# A nanobody against a mycobacterial oxidoreductase protein

The starting design was a nanobody (VHH) that rested all three binding loops on its target, an oxidoreductase molybdopterin-binding domain-containing protein from Mycobacteriaceae. All structures and binding outcomes here were computed, not measured. Numbering is sequential along each chain.

Target sequence: MRYSAAHASAVLLFSVGLAAGGGCAGHHNDYLVVRQDSRTLTSFTLRQLQDLPQVEIVTPQSRGAVRQKGPTVHSILDAAGAIDVRSVRIEGRDPAQTFVAAELTDELILNVTKRKTLKLVGTKLDVGRWVRDVTSLVVNP

Starting nanobody: QGQLVESGGGLVQPGGSLRLSCADAGDLFRFWLLAWYRQAPGKERELVARINALGITWYADFVKGRFTISRDNAKSTLYLQMNSLKPEDTAMYYCARNELDRYRGEYVWYWGQGTRVTVSA

In CDR1, Phe31 lay against target Leu52 and Pro53. In CDR2, Asn52 and Ala53 hydrogen-bonded to the target backbone at Ala80 and Ala79, respectively. In CDR3, Arg102 formed a salt bridge with target Asp106, and Tyr107 hydrogen-bonded to target Asp78. Each round tested one binder mutation against the working design, the best variant so far.

## 1. p.Leu100Tyr

Binder Leu100, in CDR3, packed against target His74, Ala101 and Leu104. After p.Leu100Tyr, the binder was predicted to bind tighter, and the mutation was kept. Tyrosine preserved that packing and hydrogen-bonded to the target backbone at Ala101 and Ala102, probably anchoring the loop.

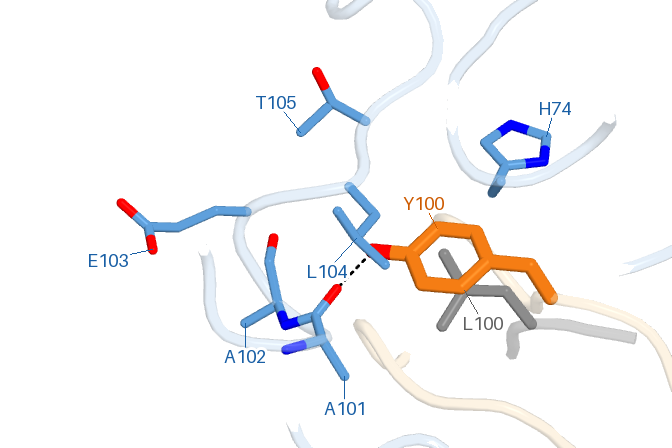
p.Leu100Tyr (old side chain gray, new orange), with target His74 and Ala101 through Thr105 (blue). The close-ups each come from a single predicted structure, whose polar contacts are dashed; some don't hold up in repeat predictions, and the text doesn't count them.

## 2. p.Leu54Ile

Binder Leu54, in CDR2, touched target Thr42, Phe44 and Gln48. The p.Leu54Ile variant's predicted affinity sank below the working design's. Isoleucine reached only target Gln48, and binder Asn52 lost its hold on target Ala80. Branching nearer the backbone probably fitted this patch poorly, and leucine stayed.

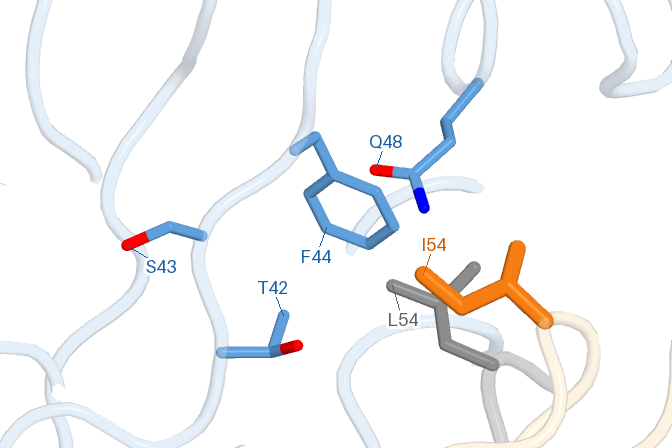
p.Leu54Ile beside target Thr42, Phe44 and Gln48.

## 3. p.Ala53Trp

Binder Ala53 sat against target Ala79, sharing a backbone hydrogen bond. The modelled consequence of p.Ala53Trp for complex formation was a large loss, and it was dropped. Tryptophan touched target Phe44, Gln48, Asp51, Leu52 and Ala79, but the binder moved and the bond disappeared. Its bulk likely pried the backbones apart.

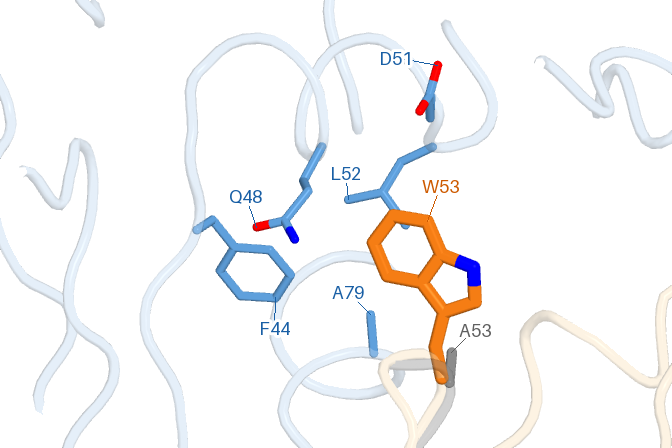
p.Ala53Trp near target Phe44, Asp51 and Ala79, with the old binder overlaid on the new pose.

## 4. p.Arg50Leu

In the working design, CDR2's Arg50 only grazed target Gly81 and Ile83. When p.Arg50Leu was applied, binding was expected to weaken sharply, so arginine stayed. Leucine met target Leu12 in a shifted pose, and binder Ala53 lost its bond to target Ala79, a plausible source of the penalty.

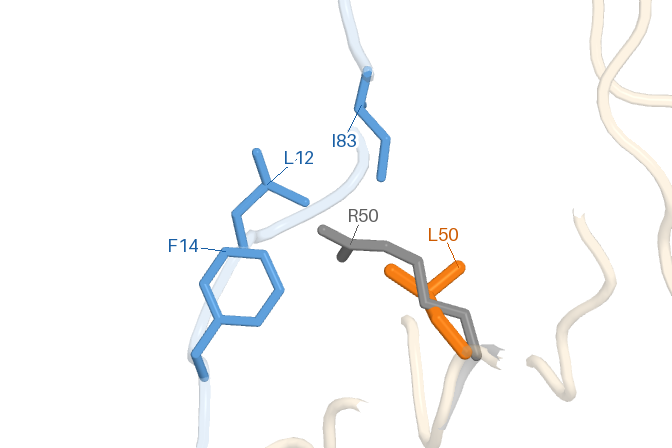
p.Arg50Leu near target Leu12, Phe14 and Ile83, with the old binder overlaid on the new pose.

## 5. p.Trp58Glu

Binder Trp58, in CDR2, leaned on target Leu41. After p.Trp58Glu, predicted binding tightened, and the mutation was carried forward. The binder repositioned, with glutamate just brushing target Phe14 and Ser15. These faint contacts did not explain the gain.

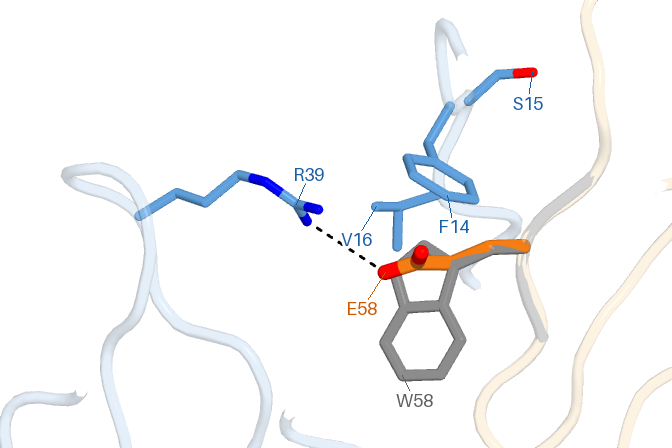
p.Trp58Glu near target Phe14, Ser15 and Arg39, with the old binder overlaid on the new pose.

## 6. p.Tyr103Ser

Binder Tyr103, in CDR3, had no lasting target contact. The p.Tyr103Ser variant's computed affinity stayed about level, and it was not adopted. Although the pose changed, serine found no partner either, suggesting that this side chain contributed little.

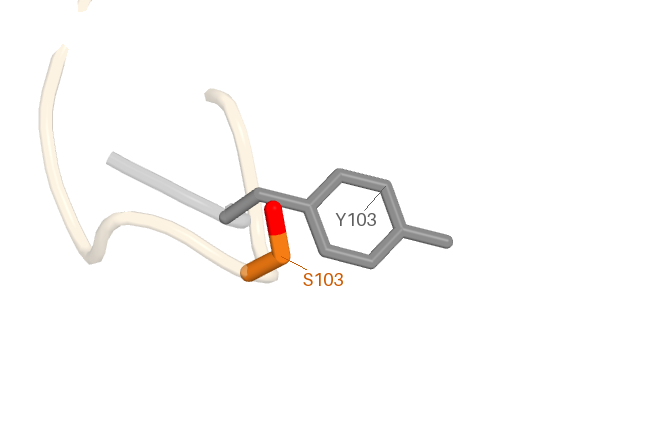
p.Tyr103Ser, with no target residue close enough to draw.

## 7. p.Tyr100Phe

Binder Tyr100 lay against target His74, Ala101 and Leu104 and bonded to that alanine's backbone. The predicted effect of p.Tyr100Phe on complex formation was a loss, so tyrosine remained. Phenylalanine kept the packing but lost the bond, and in the altered pose binder Tyr107 left target His74. As in round 1, the hydroxyl appeared to be what mattered.

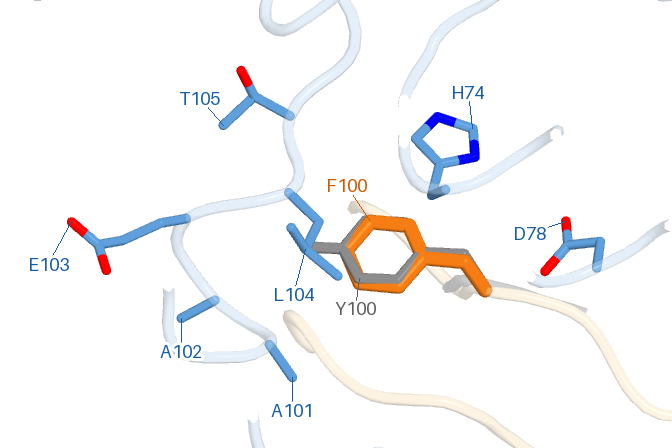
p.Tyr100Phe beside target His74, Ala101 and Leu104.

## 8. p.Tyr59Leu

Binder Tyr59, in CDR2, did not consistently reach the target. With p.Tyr59Leu applied, binding was expected to persist roughly unchanged, and the working design stood. The binder shifted, but leucine was equally unengaged, which probably explained the tolerance.

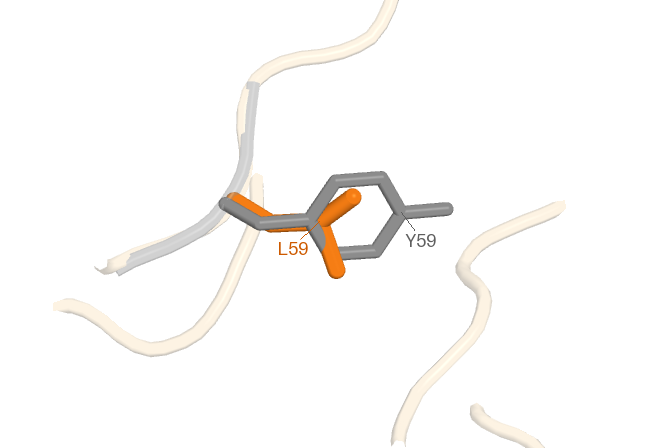
p.Tyr59Leu, with no target residue within drawing range.

## 9. p.Trp109Tyr

Binder Trp109, in CDR3, rested on target Ile83. After p.Trp109Tyr, the binder was predicted to bind more loosely, and the mutation was discarded. The pose moved and tyrosine held no stable contact, so lost nonpolar packing was a likely cause.

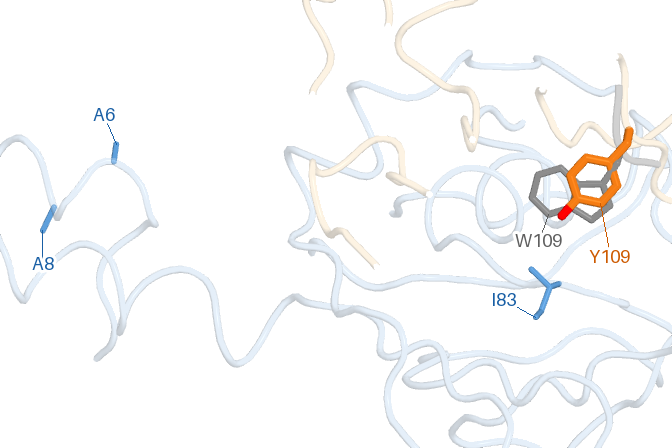
p.Trp109Tyr near target Ala6, Ala8 and Ile83.

## 10. p.Trp109Phe

Binder Trp109, still against target Ile83, was next changed to phenylalanine. This variant's modelled affinity roughly matched the working design's, which was retained. Phenylalanine packed against target Ala5 instead. Lacking tyrosine's polar hydroxyl, it may have more readily traded one nonpolar contact for another.

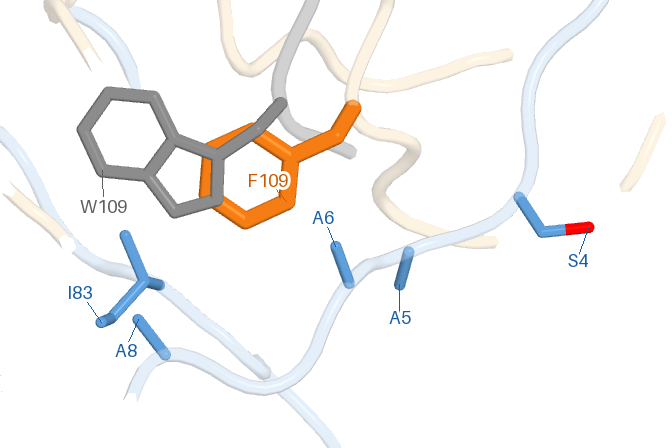
p.Trp109Phe near target Ala5, Ala6, Ala8 and Ile83.

## 11. p.Arg50Ile

Binder Arg50 now just skimmed target Ile83. For complex formation, p.Arg50Ile brought a computed loss and was set aside. Isoleucine made the same marginal contact from a shifted pose. Both aliphatic replacements had fared worse, hinting that arginine's length or polarity mattered, though its contacts did not show why.

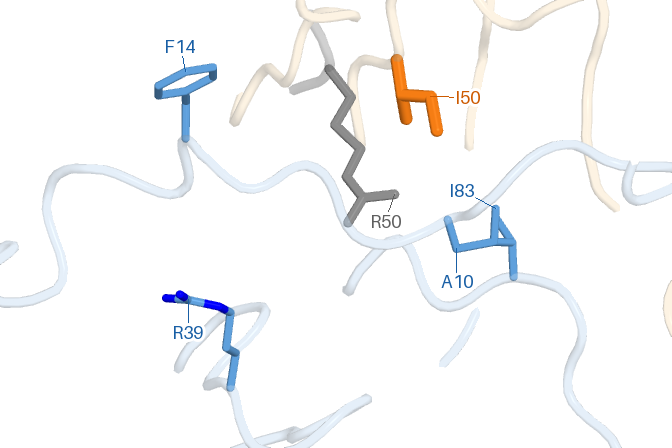
p.Arg50Ile near target Phe14, Arg39 and Ile83.

## 12. p.Glu99Ser

Binder Glu99, in CDR3, lightly touched target Asp78. When p.Glu99Ser was applied, binding was expected to strengthen greatly, and the mutation joined the working design. Serine's own contact was equally slight, but the binder resettled, with its Asn98 against target Ile83 and its Tyr100 backbone bonded to target Asp78. Removing repulsion between two carboxylates probably let the loop fit more closely.

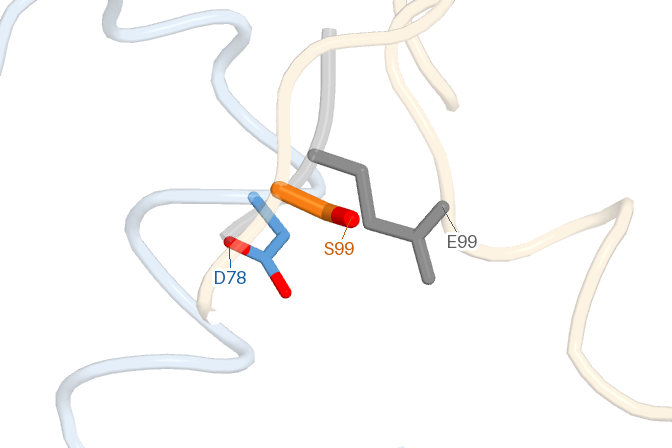
p.Glu99Ser beside target Asp78.

## 13. p.Asn52Ile

Binder Asn52 touched target Ala80 and hydrogen-bonded to its backbone. After p.Asn52Ile, predicted binding loosened, so asparagine stayed. Isoleucine, whose side chain cannot hydrogen-bond, met target Thr42 instead. Binder Leu54 lost that same threonine, and binder Ala53 lost its bond to target Ala79. A new bond from binder Arg50 to the target Gly81 backbone and packing of binder Tyr107 against target Asp78 apparently could not compensate.

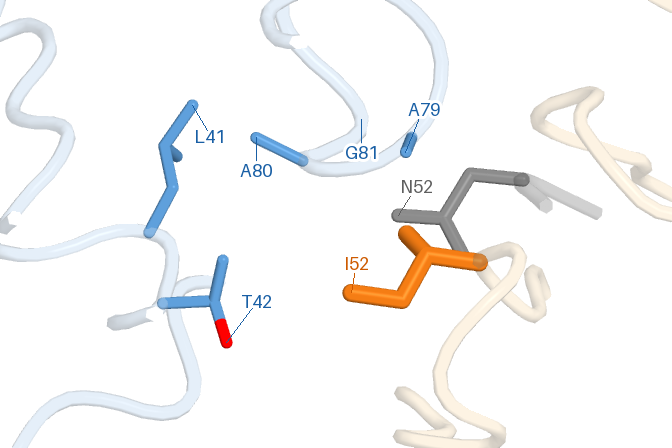
p.Asn52Ile beside target Thr42, Ala79, Ala80 and Gly81.

## 14. p.Phe31Tyr

Binder Phe31 covered target Leu52 and Pro53. The p.Phe31Tyr variant's predicted affinity was about level with the working design's, and it was not kept. Despite a change of pose, tyrosine held both contacts, suggesting that the shared ring did the work.

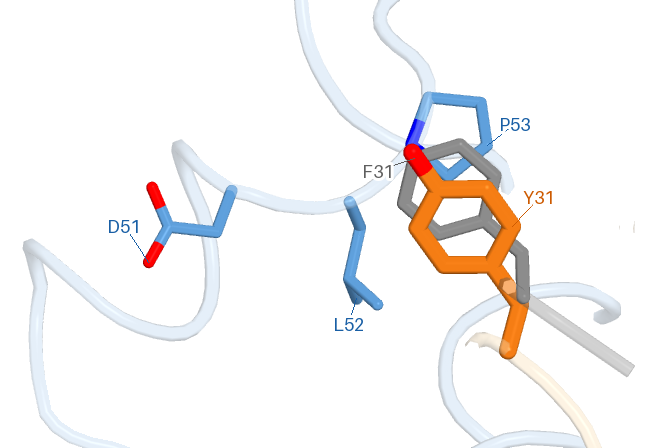
p.Phe31Tyr beside target Asp51, Leu52 and Pro53.

## 15. p.Trp32Ser

Binder Trp32, in CDR1, made only glancing contact with target Asp78. The modelled consequence of p.Trp32Ser for complex formation was a gain, and it was adopted. Serine's contact was just as faint. As the binder moved, its Phe31 gained a backbone-to-backbone bond with target Ala79 and its Tyr107 packed against target Asp78, while its Asn98 left target Ile83. Shedding bulk may have let the CDR1 backbone approach.

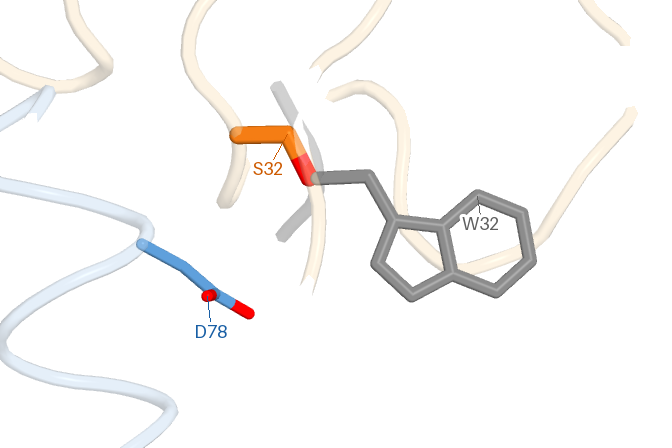
p.Trp32Ser beside target Asp78.

## 16. p.Asn98Arg

Binder Asn98, in CDR3, now scarcely reached target Ala82 and Ile83. With p.Asn98Arg applied, binding was expected to weaken, and the mutation was rejected. Arginine bonded to the target Ala82 backbone and packed against target Ile83. However, the pose shifted, costing binder Tyr100 its packing with target Ala101 and binder Tyr107 its bond to target Asp78. Those losses probably outweighed the additions.

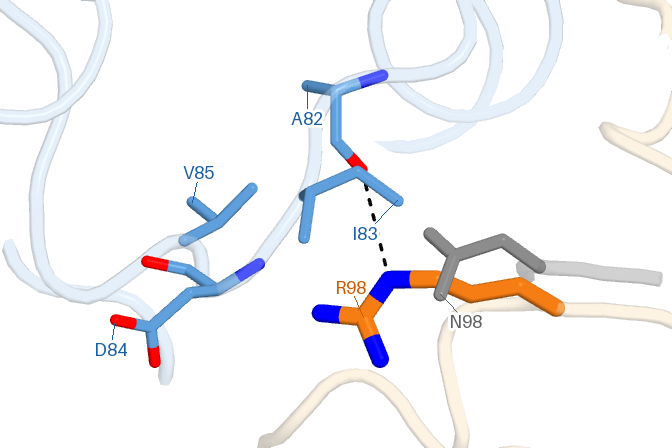
p.Asn98Arg beside target Ala82 through Val85.

## The resulting design

The best design carried p.Trp32Ser, p.Trp58Glu, p.Glu99Ser and p.Leu100Tyr. Its predicted binding was far better than the start's, and its interface was modelled with confidence.

Final nanobody: QGQLVESGGGLVQPGGSLRLSCADAGDLFRFSLLAWYRQAPGKERELVARINALGITEYADFVKGRFTISRDNAKSTLYLQMNSLKPEDTAMYYCARNSYDRYRGEYVWYWGQGTRVTVSA

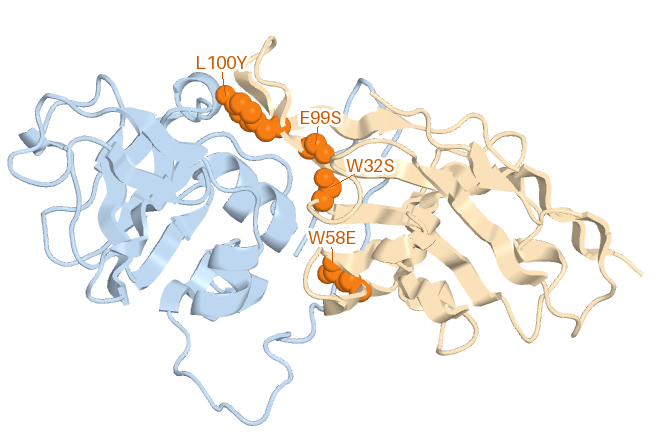
The final complex, with the target pale blue, the binder pale orange and the mutated side chains as orange spheres.

## What this target wants from a binder

The predictions favored hydrogen bonds to the target backbone from Asp78 to Ala80, supplied by the backbones of binder Phe31, Leu33 and Ala53 and by binder Asn52. Around these bonds, they preferred an unbulky alanine at binder position 53 and serines at 32 and 99.

They also favored tyrosine at binder position 100, for its packing and hydroxyl, and leucine at 54, against target Thr42, Phe44 and Gln48. Phenylalanine or tyrosine suited binder position 31, and tryptophan or phenylalanine suited 109. Binder Arg102 and Tyr107 engaged target Asp106 and Asp78, respectively, but were never varied. Binder Arg50 and Glu58 were preferred for unclear reasons, the arginine despite lying near the like-charged target Arg39.

On the binder, the predictions argued against tryptophan at 32, 53 or 58, glutamate at 99, isoleucine at 52 or 54, aliphatic replacements at 50, tyrosine at 109 and arginine at 98. Added contacts tended not to pay when they displaced established hydrogen bonds.